The binder covers a mixed surface on a DUF1918 domain-containing protein from Nocardiaceae: part of a helix, exposed strand positions and nearby loops, where hydrophobic side chains sit among charged ones. The binder is a nanobody, numbered sequentially along its chain rather than by an antibody scheme.

Target: MHAEPGDWLVVKGTIVDTPDDVGQIVEVRQADGGTPYRVRWLRNDHEALLFPGPDAHVVTAADKLKADSHEQSRIAELQQAIARQPQARRA

Starting nanobody: EVQLVESGGGVVQPGGSLRLSCVASRITFSTSYMAWYRQTPGNQRDWLATIYPDGAAYYADSVKGRFTVSRDNAKNTVYLQMNSLRPEDTALYYCRDLTYNYWGQGTLVTVSS

Predicted complex (target, then binder):
């Protein structure tokens, strides 16, 4: 597992009927990005040192940026198509 | 560049209500985790509320039941509805993009009679 400060940790509910927990990684002490992480949980703004298990995954700041850029482009394309659809036909 | 611009601060009487807005630019707001914080002189910023991209919201105990965070993804805006305001709610209020760790400049709320 690899992370940098500003990355996200998503932990699947490990107890029945719990939703996923989302935390922000605020400190990574290992130079290679390895565990443990200091994580601030969004549900309660509490920081804890965490050795994540196999039920956790990292959403990197870079991956989030890529997904956001893709979503932003998708939204822009949809808005253009909806706002004014010319009478022109497809070639 | 990313900008977060808070607005809606002002002077309000105790027991009153106020709605803050934070408009984000140059981010994909619909997938962002957004939060509100506040700061009083001589203190660190206190977390108040977090809102997920899908609208799920979480609150600090000090504001739970009085404040409501919401979002309008079409306007790239997060809101903080503040009800039953008290003098101790007087502070500079900041929005924060938790995904990219950007902060706004803050909007001042003063609760006084």
């Amino acid at each position: 597992m690899h992370a940098e400060p500003g990355d996200w940790l998503v932990v699947k509910g490990t107890i029945v009927d719990t939703p996923d927990d989302v935390g922000q990684i605020v400190e990574v002490r290992q130079a290679d990005g390895g565990t443990p992480y200091r994580v601030r949980w969004l549900r309660n703004d509490h920081e804890a040192l965490l050795f994540p298990g196999p039920d956790a995954h990292v959403v990197t700041a870079a991956d989030k940026l890529k997904a956001d850029s893709h979503e932003q482009s998708r939204i822009a394309e949809l808005q253009q198509a909806i706002a004014r659809q010319p009478q022109a036909r497809r070639a | 560049e990313v900008q977060l611009v808070e607005s809606g601060g002002g002077v309000v009487q105790p027991g009153g209500s106020l709605r803050l807005s934070c408009v984000a630019s140059r981010i994909t707001f619909s997938t962002s985790y957004m939060a509100w914080y506040r700061q009083t002189p001589g203190n660190q910023r206190d977390w108040l509320a977090t809102i997920y991209p899908d609208g799920a919201a979480y609150y600090a105990d000090s504001v739970k039941g009085r404040f409501t965070v919401s979002r309008d993804n079409a306007k790239n805006t997060v809101y903080l509805q503040m009800n039953s305001l008290r003098p101790e709610d007087t502070a500079l209020y900041y929005c924060r993009d938790l995904t990219y760790n950007y902060w706004g400049q803050g909007t001042l709320v003063t609760v006084s009679s």

The structures and effects described here come from a computational model and are plausible but untested predictions.

At the start, the binder's CDR1 threonines, Thr28 and Thr31, and its CDR3 Tyr100 hydrogen-bond to target Asp68 on the helix. Binder Tyr33, Thr50 and Leu98 gather around target Leu42, while framework Trp47 lies against target residues 43 to 45. Each step is compared with the parent sequence, the best design up to that point.

## Step 1: positions 33, 50 and 100

With Y33I/T50P/Y100W, predicted affinity is lower. The model cannot place the variant reliably, so its contacts are unknown. In the parent, binder Tyr33 covers target Val22 and Leu42, Thr50 also touches that leucine, and Tyr100 bonds to target Asp68. Disturbing any of these could be responsible.

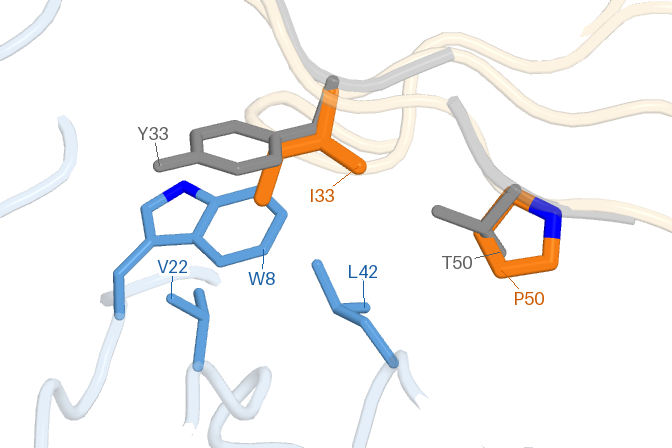
Y33I and T50P overlaid on the parent pose near target Trp8, Val22 and Leu42, with old side chains gray, new ones orange and target residues blue. Here and below, any dashes link polar atoms that lie close in one sampled model; the discussion ignores those that don't recur across predictions.

## Step 2: positions 27, 58, 98 and 100

I27E/Y58Q/L98D/Y100F underperforms in silico. No dependable pose emerges. Aspartate puts a charge where binder Leu98 meets hydrophobic target Leu42, and phenylalanine lacks the hydroxyl Tyr100 can offer target Asp68. Both are plausible costs, but neither is isolated.

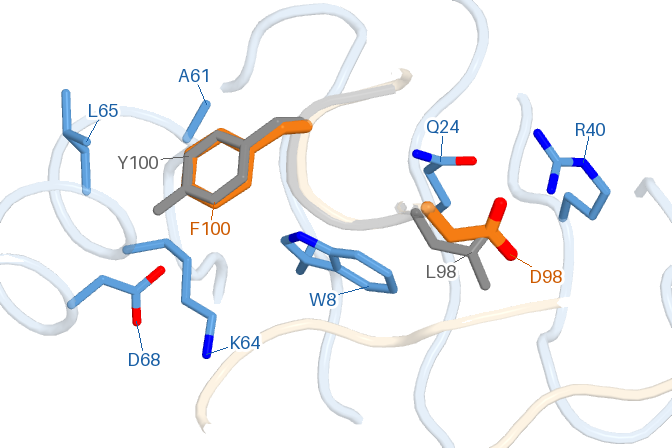
L98D and Y100F overlaid on the parent pose, with target Trp8, Arg40 and Asp68 among the residues drawn.

## Step 3: position 56

A56Y makes the modelled interaction much stronger. In CDR2, binder Ala56 has no consistent contact, whereas tyrosine reaches target Thr18 and Pro19. Aromatic rings pack well against proline, so the gain probably comes from covering more of this loop. This becomes the parent sequence.

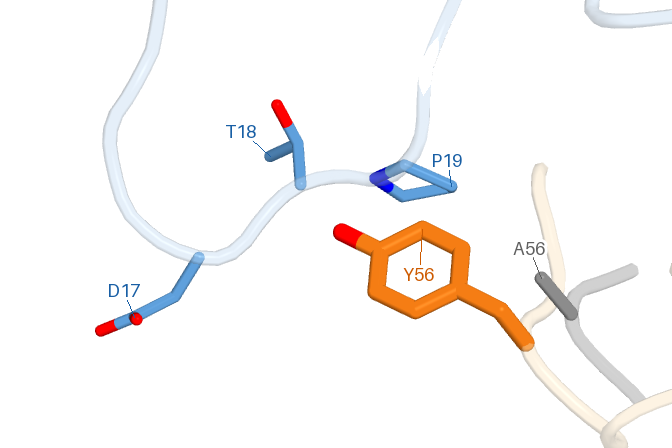
A56Y beside target Asp17, Thr18 and Pro19.

## Step 4: position 100

Computed binding goes down with Y100W. The binder gives up its tyrosine's hydrogen bond to target Asp68, and the tryptophan rests on target Leu65 instead. In this parent, the bulkier ring's packing apparently does not repay what it replaces.

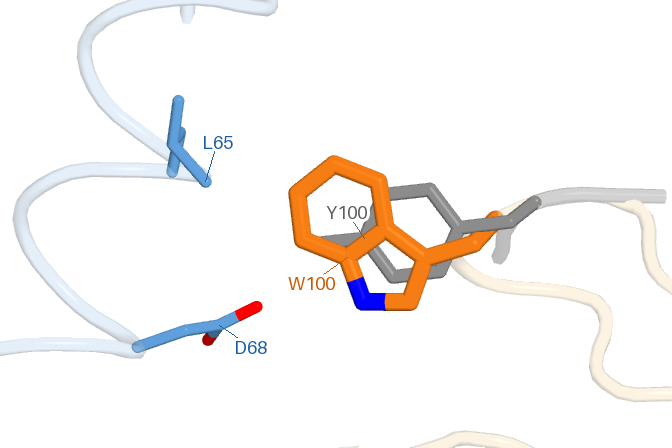
Y100W with target Leu65 and Asp68.

## Step 5: positions 31, 56, 96 and 98

T31D/Y56T/R96S/L98P underperforms badly in silico. The pose is too uncertain to read. The mutations remove the binder's Tyr56 ring and the salt bridge Arg96 makes with target Asp45 in the parent. They also put an acid where binder Thr31 meets target Glu71 and replace the leucine against target Leu42, leaving several suspects.

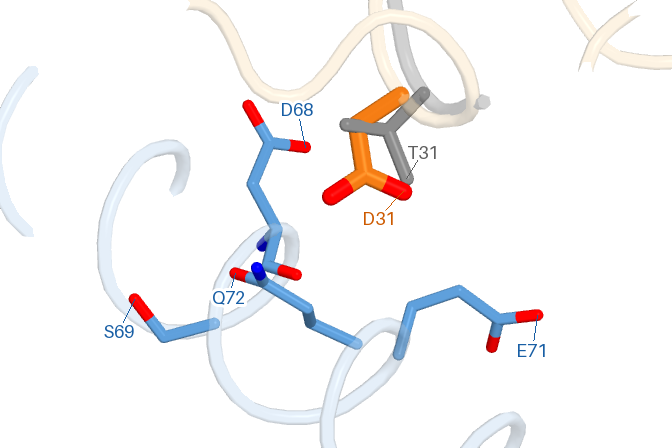
T31D overlaid on the parent pose near target Asp68, Glu71 and Gln72.

## Step 6: positions 27, 31, 56 and 99

Predicted affinity is far lower for I27S/T31Q/Y56Q/T99M. The binder shifts: Gln31 and Ser27 find no steady partner, Gln56 keeps target Pro19 but loses Thr18, and Met99 trades target Trp8 for Leu65. Binder Thr28 and Tyr100 also lose their helix contacts, suggesting a broadly loosened grip.

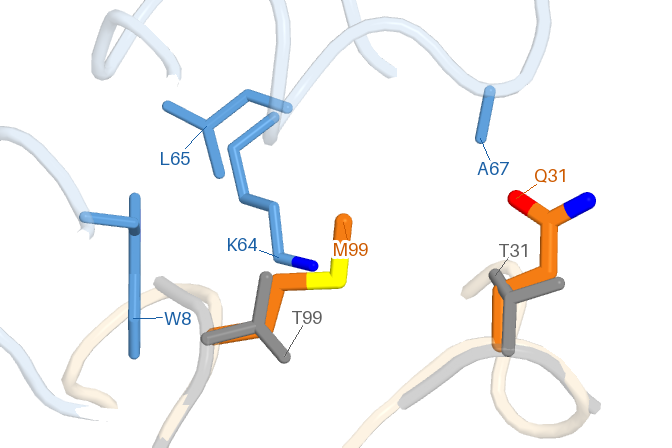
T99M and T31Q near target Trp8, Lys64 and Leu65, with the old binder overlaid on the new pose.

## Step 7: positions 28, 30 and 52

The modelled interaction gets weaker with T28G/S30R/Y52R. Binder Arg52 preserves the tyrosine's contacts, lying on target Pro19 and bonding to the Asp20 backbone. Binder Gly28 and Arg30, however, lose touch with target Gln72 and Ile75. That may be the cost, although the pose also shifts and rearranges contacts around target Arg43.

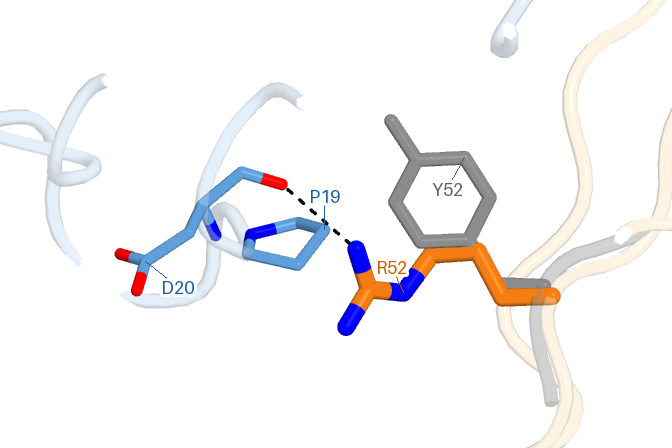
Y52R near target Pro19 and Asp20, with the old binder overlaid on the new pose.

## Step 8: position 31

T31H lowers predicted affinity. Binder His31 still lies against target Glu71 and even adds a hydrogen bond from its backbone to target Lys64. The contacts do not explain the decline.

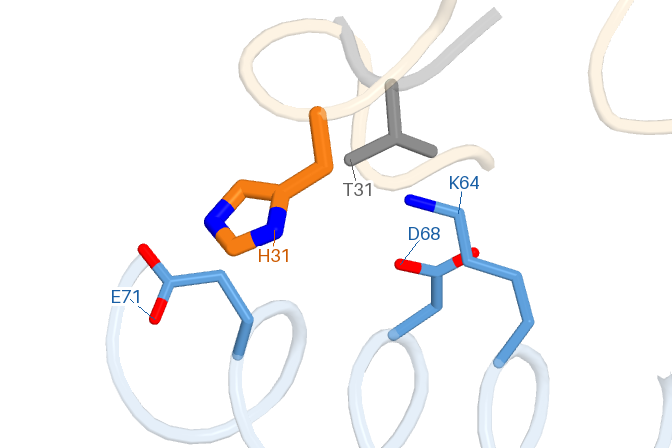
T31H with target Lys64, Asp68 and Glu71.

## Step 9: positions 30, 56 and 100

With S30G/Y56A/Y100R, computed binding drops sharply. There is no trustworthy pose, so nothing shows whether binder Arg100 pairs with target Asp68. Reverting to Ala56 removes the ring that covers target Thr18 and Pro19, which likely explains part of the loss.

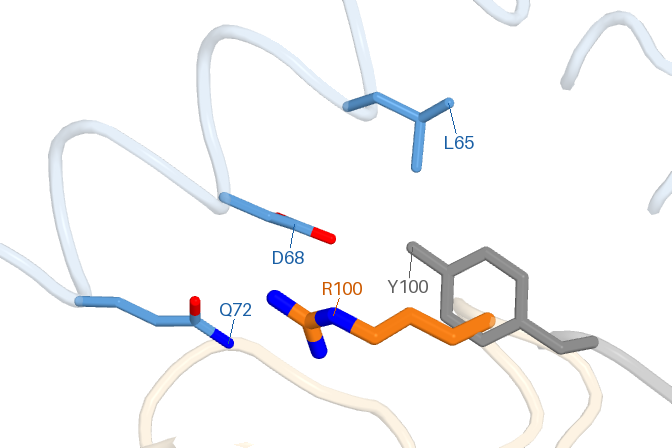
Y100R with target Leu65, Asp68 and Gln72.

## Step 10: positions 30, 56 and 58

S30D/Y56I/Y58F makes the modelled interaction much weaker. Binder Ile56 retains target Pro19 but not Thr18, while Phe58 retains target Arg43 but not Pro19. Binder Asp30 loses serine's faint touch on target Ile75. Thinner coverage of the proline loop is a reasonable explanation.

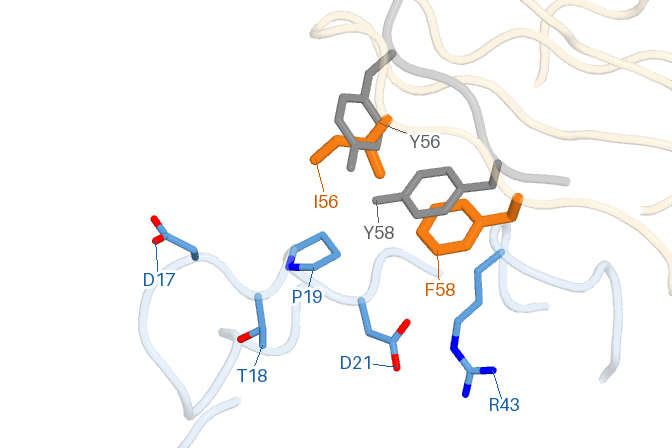
Y58F and Y56I near target Thr18, Pro19 and Arg43.

## Step 11: position 56

Y56S underperforms in silico. The binder's small, polar serine only grazes target Pro19 and misses Thr18, and new packing between binder Thr50 and target Arg43 does not compensate. This single mutation supports the idea that position 56 needs a substantial nonpolar face against the loop.

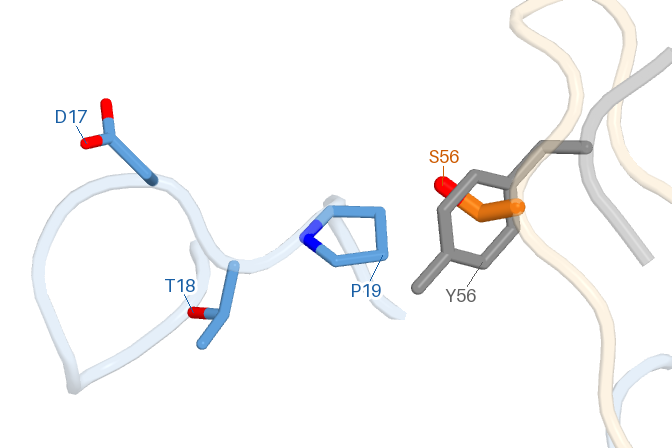
Y56S beside target Asp17, Thr18 and Pro19.

## Step 12: positions 30, 52, 58 and 100

For S30N/Y52R/Y58F/Y100F, predicted affinity is much lower. Binder Asn30 gains packing on target Ile75, and Arg52 again keeps the tyrosine's contacts. But binder Phe58 loses target Pro19, Phe100 merely brushes target Asp68, and Trp47 leaves target Arg43 and Asp45. The missing hydroxyls may matter, though their effect cannot be separated from the rest.

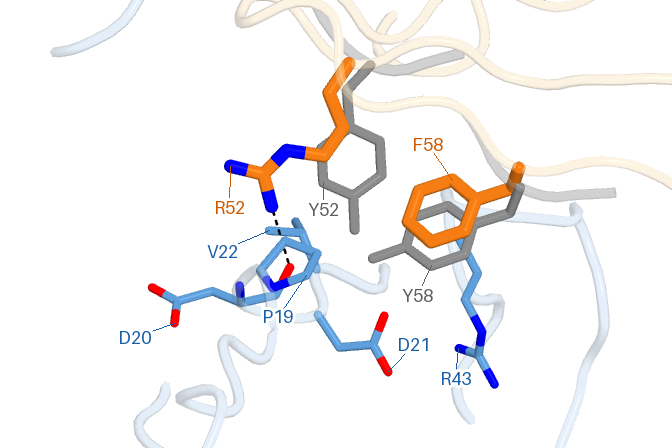
Y52R and Y58F near target Pro19, Asp20 and Arg43.

## Step 13: position 30

S30I leaves computed binding essentially unchanged. Binder Ile30 sits more fully against target Ile75, a sensible hydrophobic match, and Thr31 gains a hydrogen bond to target Gln72. These additions bring no clear benefit, so the parent sequence stays.

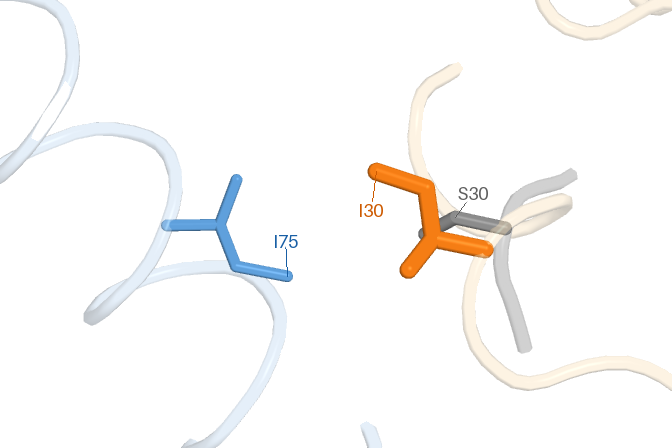
S30I beside target Ile75.

## Step 14: positions 56, 58 and 98

Y56P/Y58W/L98M outperforms the parent in silico. Binder Pro56 keeps target Pro19 while losing Thr18, and Trp58 spans target Pro19 and Arg43. The longer, flexible Met98 holds target Leu42 and reaches Asp45 too. Binder Tyr52 gains packing on target Val22 and a bond to its backbone. These gains may offset the smaller residue at 56, and all three mutations are carried forward.

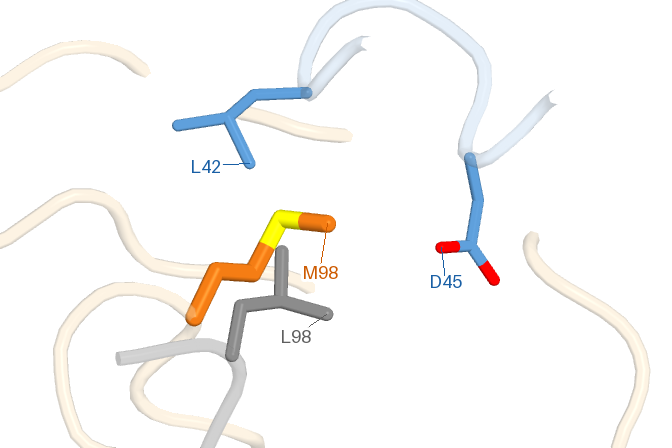
L98M with target Leu42 and Asp45.

## Step 15: position 96

R96Y sends computed binding steeply down. Binder Arg96 sits close to the like-charged target Arg40 but forms a salt bridge with Asp45. Tyrosine removes both relationships and scarcely reaches target Arg40, while binder Thr28 and Tyr100 lose packing on the helix. The salt bridge appears to be worth more than relief from the repulsion.

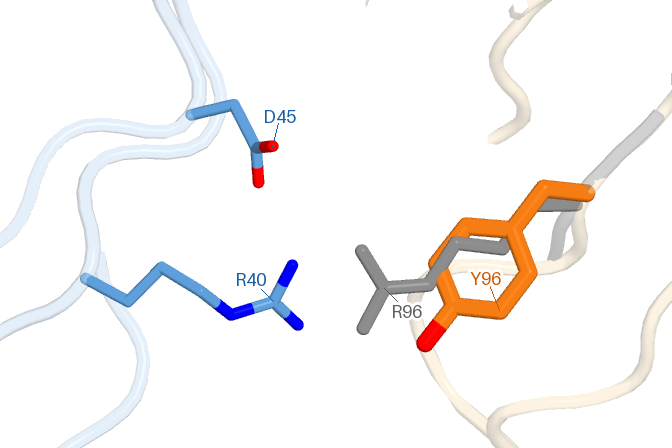
R96Y with target Arg40 and Asp45.

## Step 16: positions 33, 56 and 58

The modelled interaction gets far weaker with Y33N/P56Y/W58Y. The model finds no convincing placement. Tyrosines at binder positions 56 and 58 served an earlier parent, so suspicion falls on Asn33, a small polar substitute for the ring over target Val22 and Leu42.

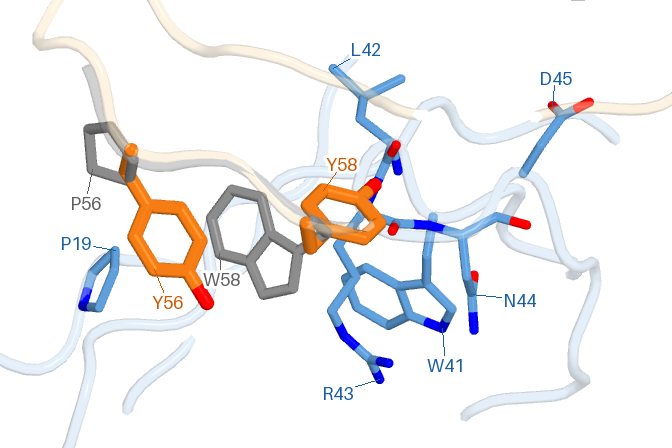
W58Y and P56Y overlaid on the parent pose near target Pro19, Leu42 and Arg43.

## Step 17: positions 52, 56, 58 and 100

With Y52R/P56Y/W58Y/Y100M, predicted affinity is higher. Binder Arg52 gives up target Val22, lies on Pro19 and keeps the bond to the Asp20 backbone; its charge may suit this acidic loop. Binder Tyr56 contacts target Pro19, and Tyr58 contacts target Arg43.

Binder Met100 has no steady partner, so the hydrogen bond from this position to target Asp68 is dispensable here. CDR1 rearranges: Thr28 leaves target Asp68 and Glu71, Thr31 trades its bond to target Asp68 for packing, and Ile27 and Ser30 settle on target Gln72 and Ile75. No single mutation can take the credit, and the set becomes the parent sequence.

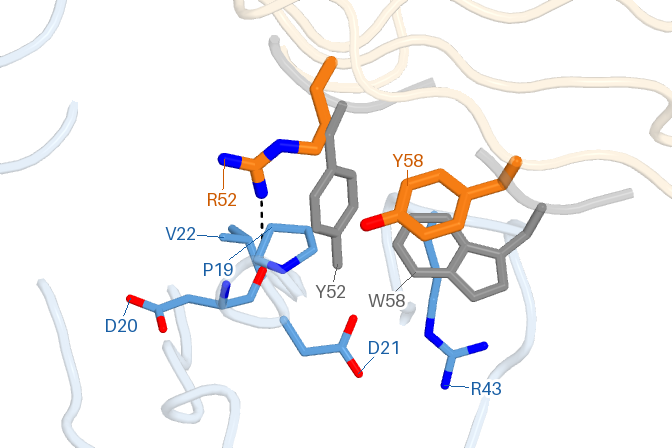
Y52R and W58Y near target Pro19, Asp20, Val22 and Arg43.

## Step 18: positions 28, 30, 50 and 56

T28S/S30L/T50D/Y56R falls far behind in silico. Its pose is unresolved. In the parent, binder Thr50 lies against target Arg43 and bonds to its backbone, a fit aspartate may not reproduce despite its complementary charge. Losing the binder's Tyr56 ring from target Pro19 could also contribute.

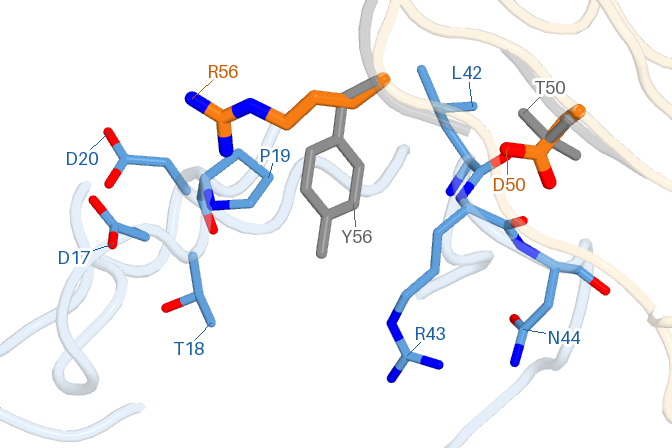
T50D and Y56R overlaid on the parent pose near target Pro19, Asp20 and Arg43.

## Step 19: position 32

S32L weakens the modelled interaction. Neither side chain consistently touches the target, yet binder Ile27, Ser30 and Thr31 lose contacts with target Gln72 and Ile75. The larger leucine probably acts indirectly, by altering how CDR1 sits.

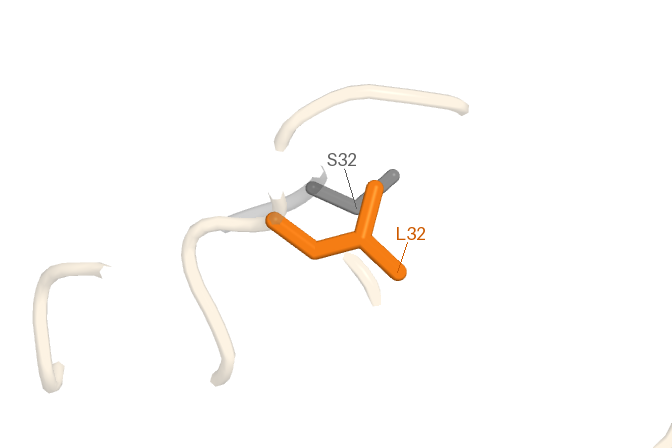
S32L, with no target residue near enough to be drawn.

## What this target wants

The best design is the one from step 17, carrying Y52R/A56Y/L98M/Y100M relative to the start. Its predicted binding is far stronger, although the modelled interface is only moderately certain.

Final nanobody: EVQLVESGGGVVQPGGSLRLSCVASRITFSTSYMAWYRQTPGNQRDWLATIRPDGYAYYADSVKGRFTVSRDNAKNTVYLQMNSLRPEDTALYYCRDMTMNYWGQGTLVTVSS

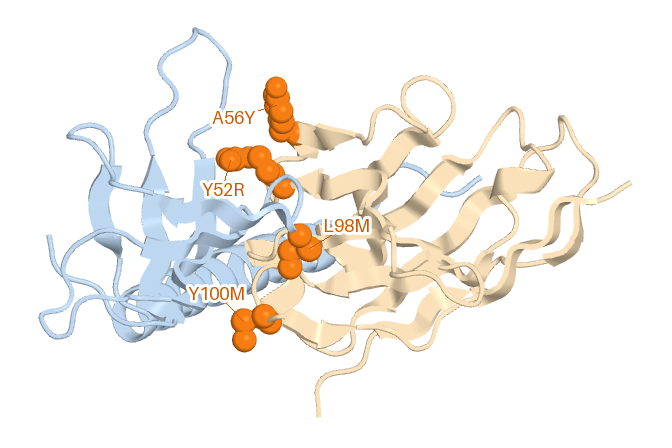
The final complex, with the target pale blue, the binder pale orange and side chains that differ from the start as orange spheres.

The predictions favor covering target Pro19 from binder position 56. Tyrosine beats alanine and serine directly, while proline works in one combination. Nearby, they favor tyrosine or tryptophan at 58 against target Arg43, Thr50 bonding to the backbone of that stretch, and tyrosine or arginine at 52 bonding to the target's Asp20 backbone.

Around target Val22 and Leu42, the favored designs keep binder Tyr33 and a hydrophobic leucine or methionine at 98, with Thr99 on target Trp8. Polar replacements at 33 and 98 fare poorly, though only alongside other mutations. The case for binder Arg96, paired with target Asp45, rests on a single mutation and is firmer.

Along the helix, the predictions favor compact CDR1 residues, with Thr28 and Thr31 at the contact and Ser32 supporting the loop. Extra bulk at binder position 30 offers no clear gain, and position 100 need not bond to the target in every background. The changes to avoid are a small side chain such as alanine or serine at 56, loss of the arginine at 96, and His31, Leu32 or Trp100.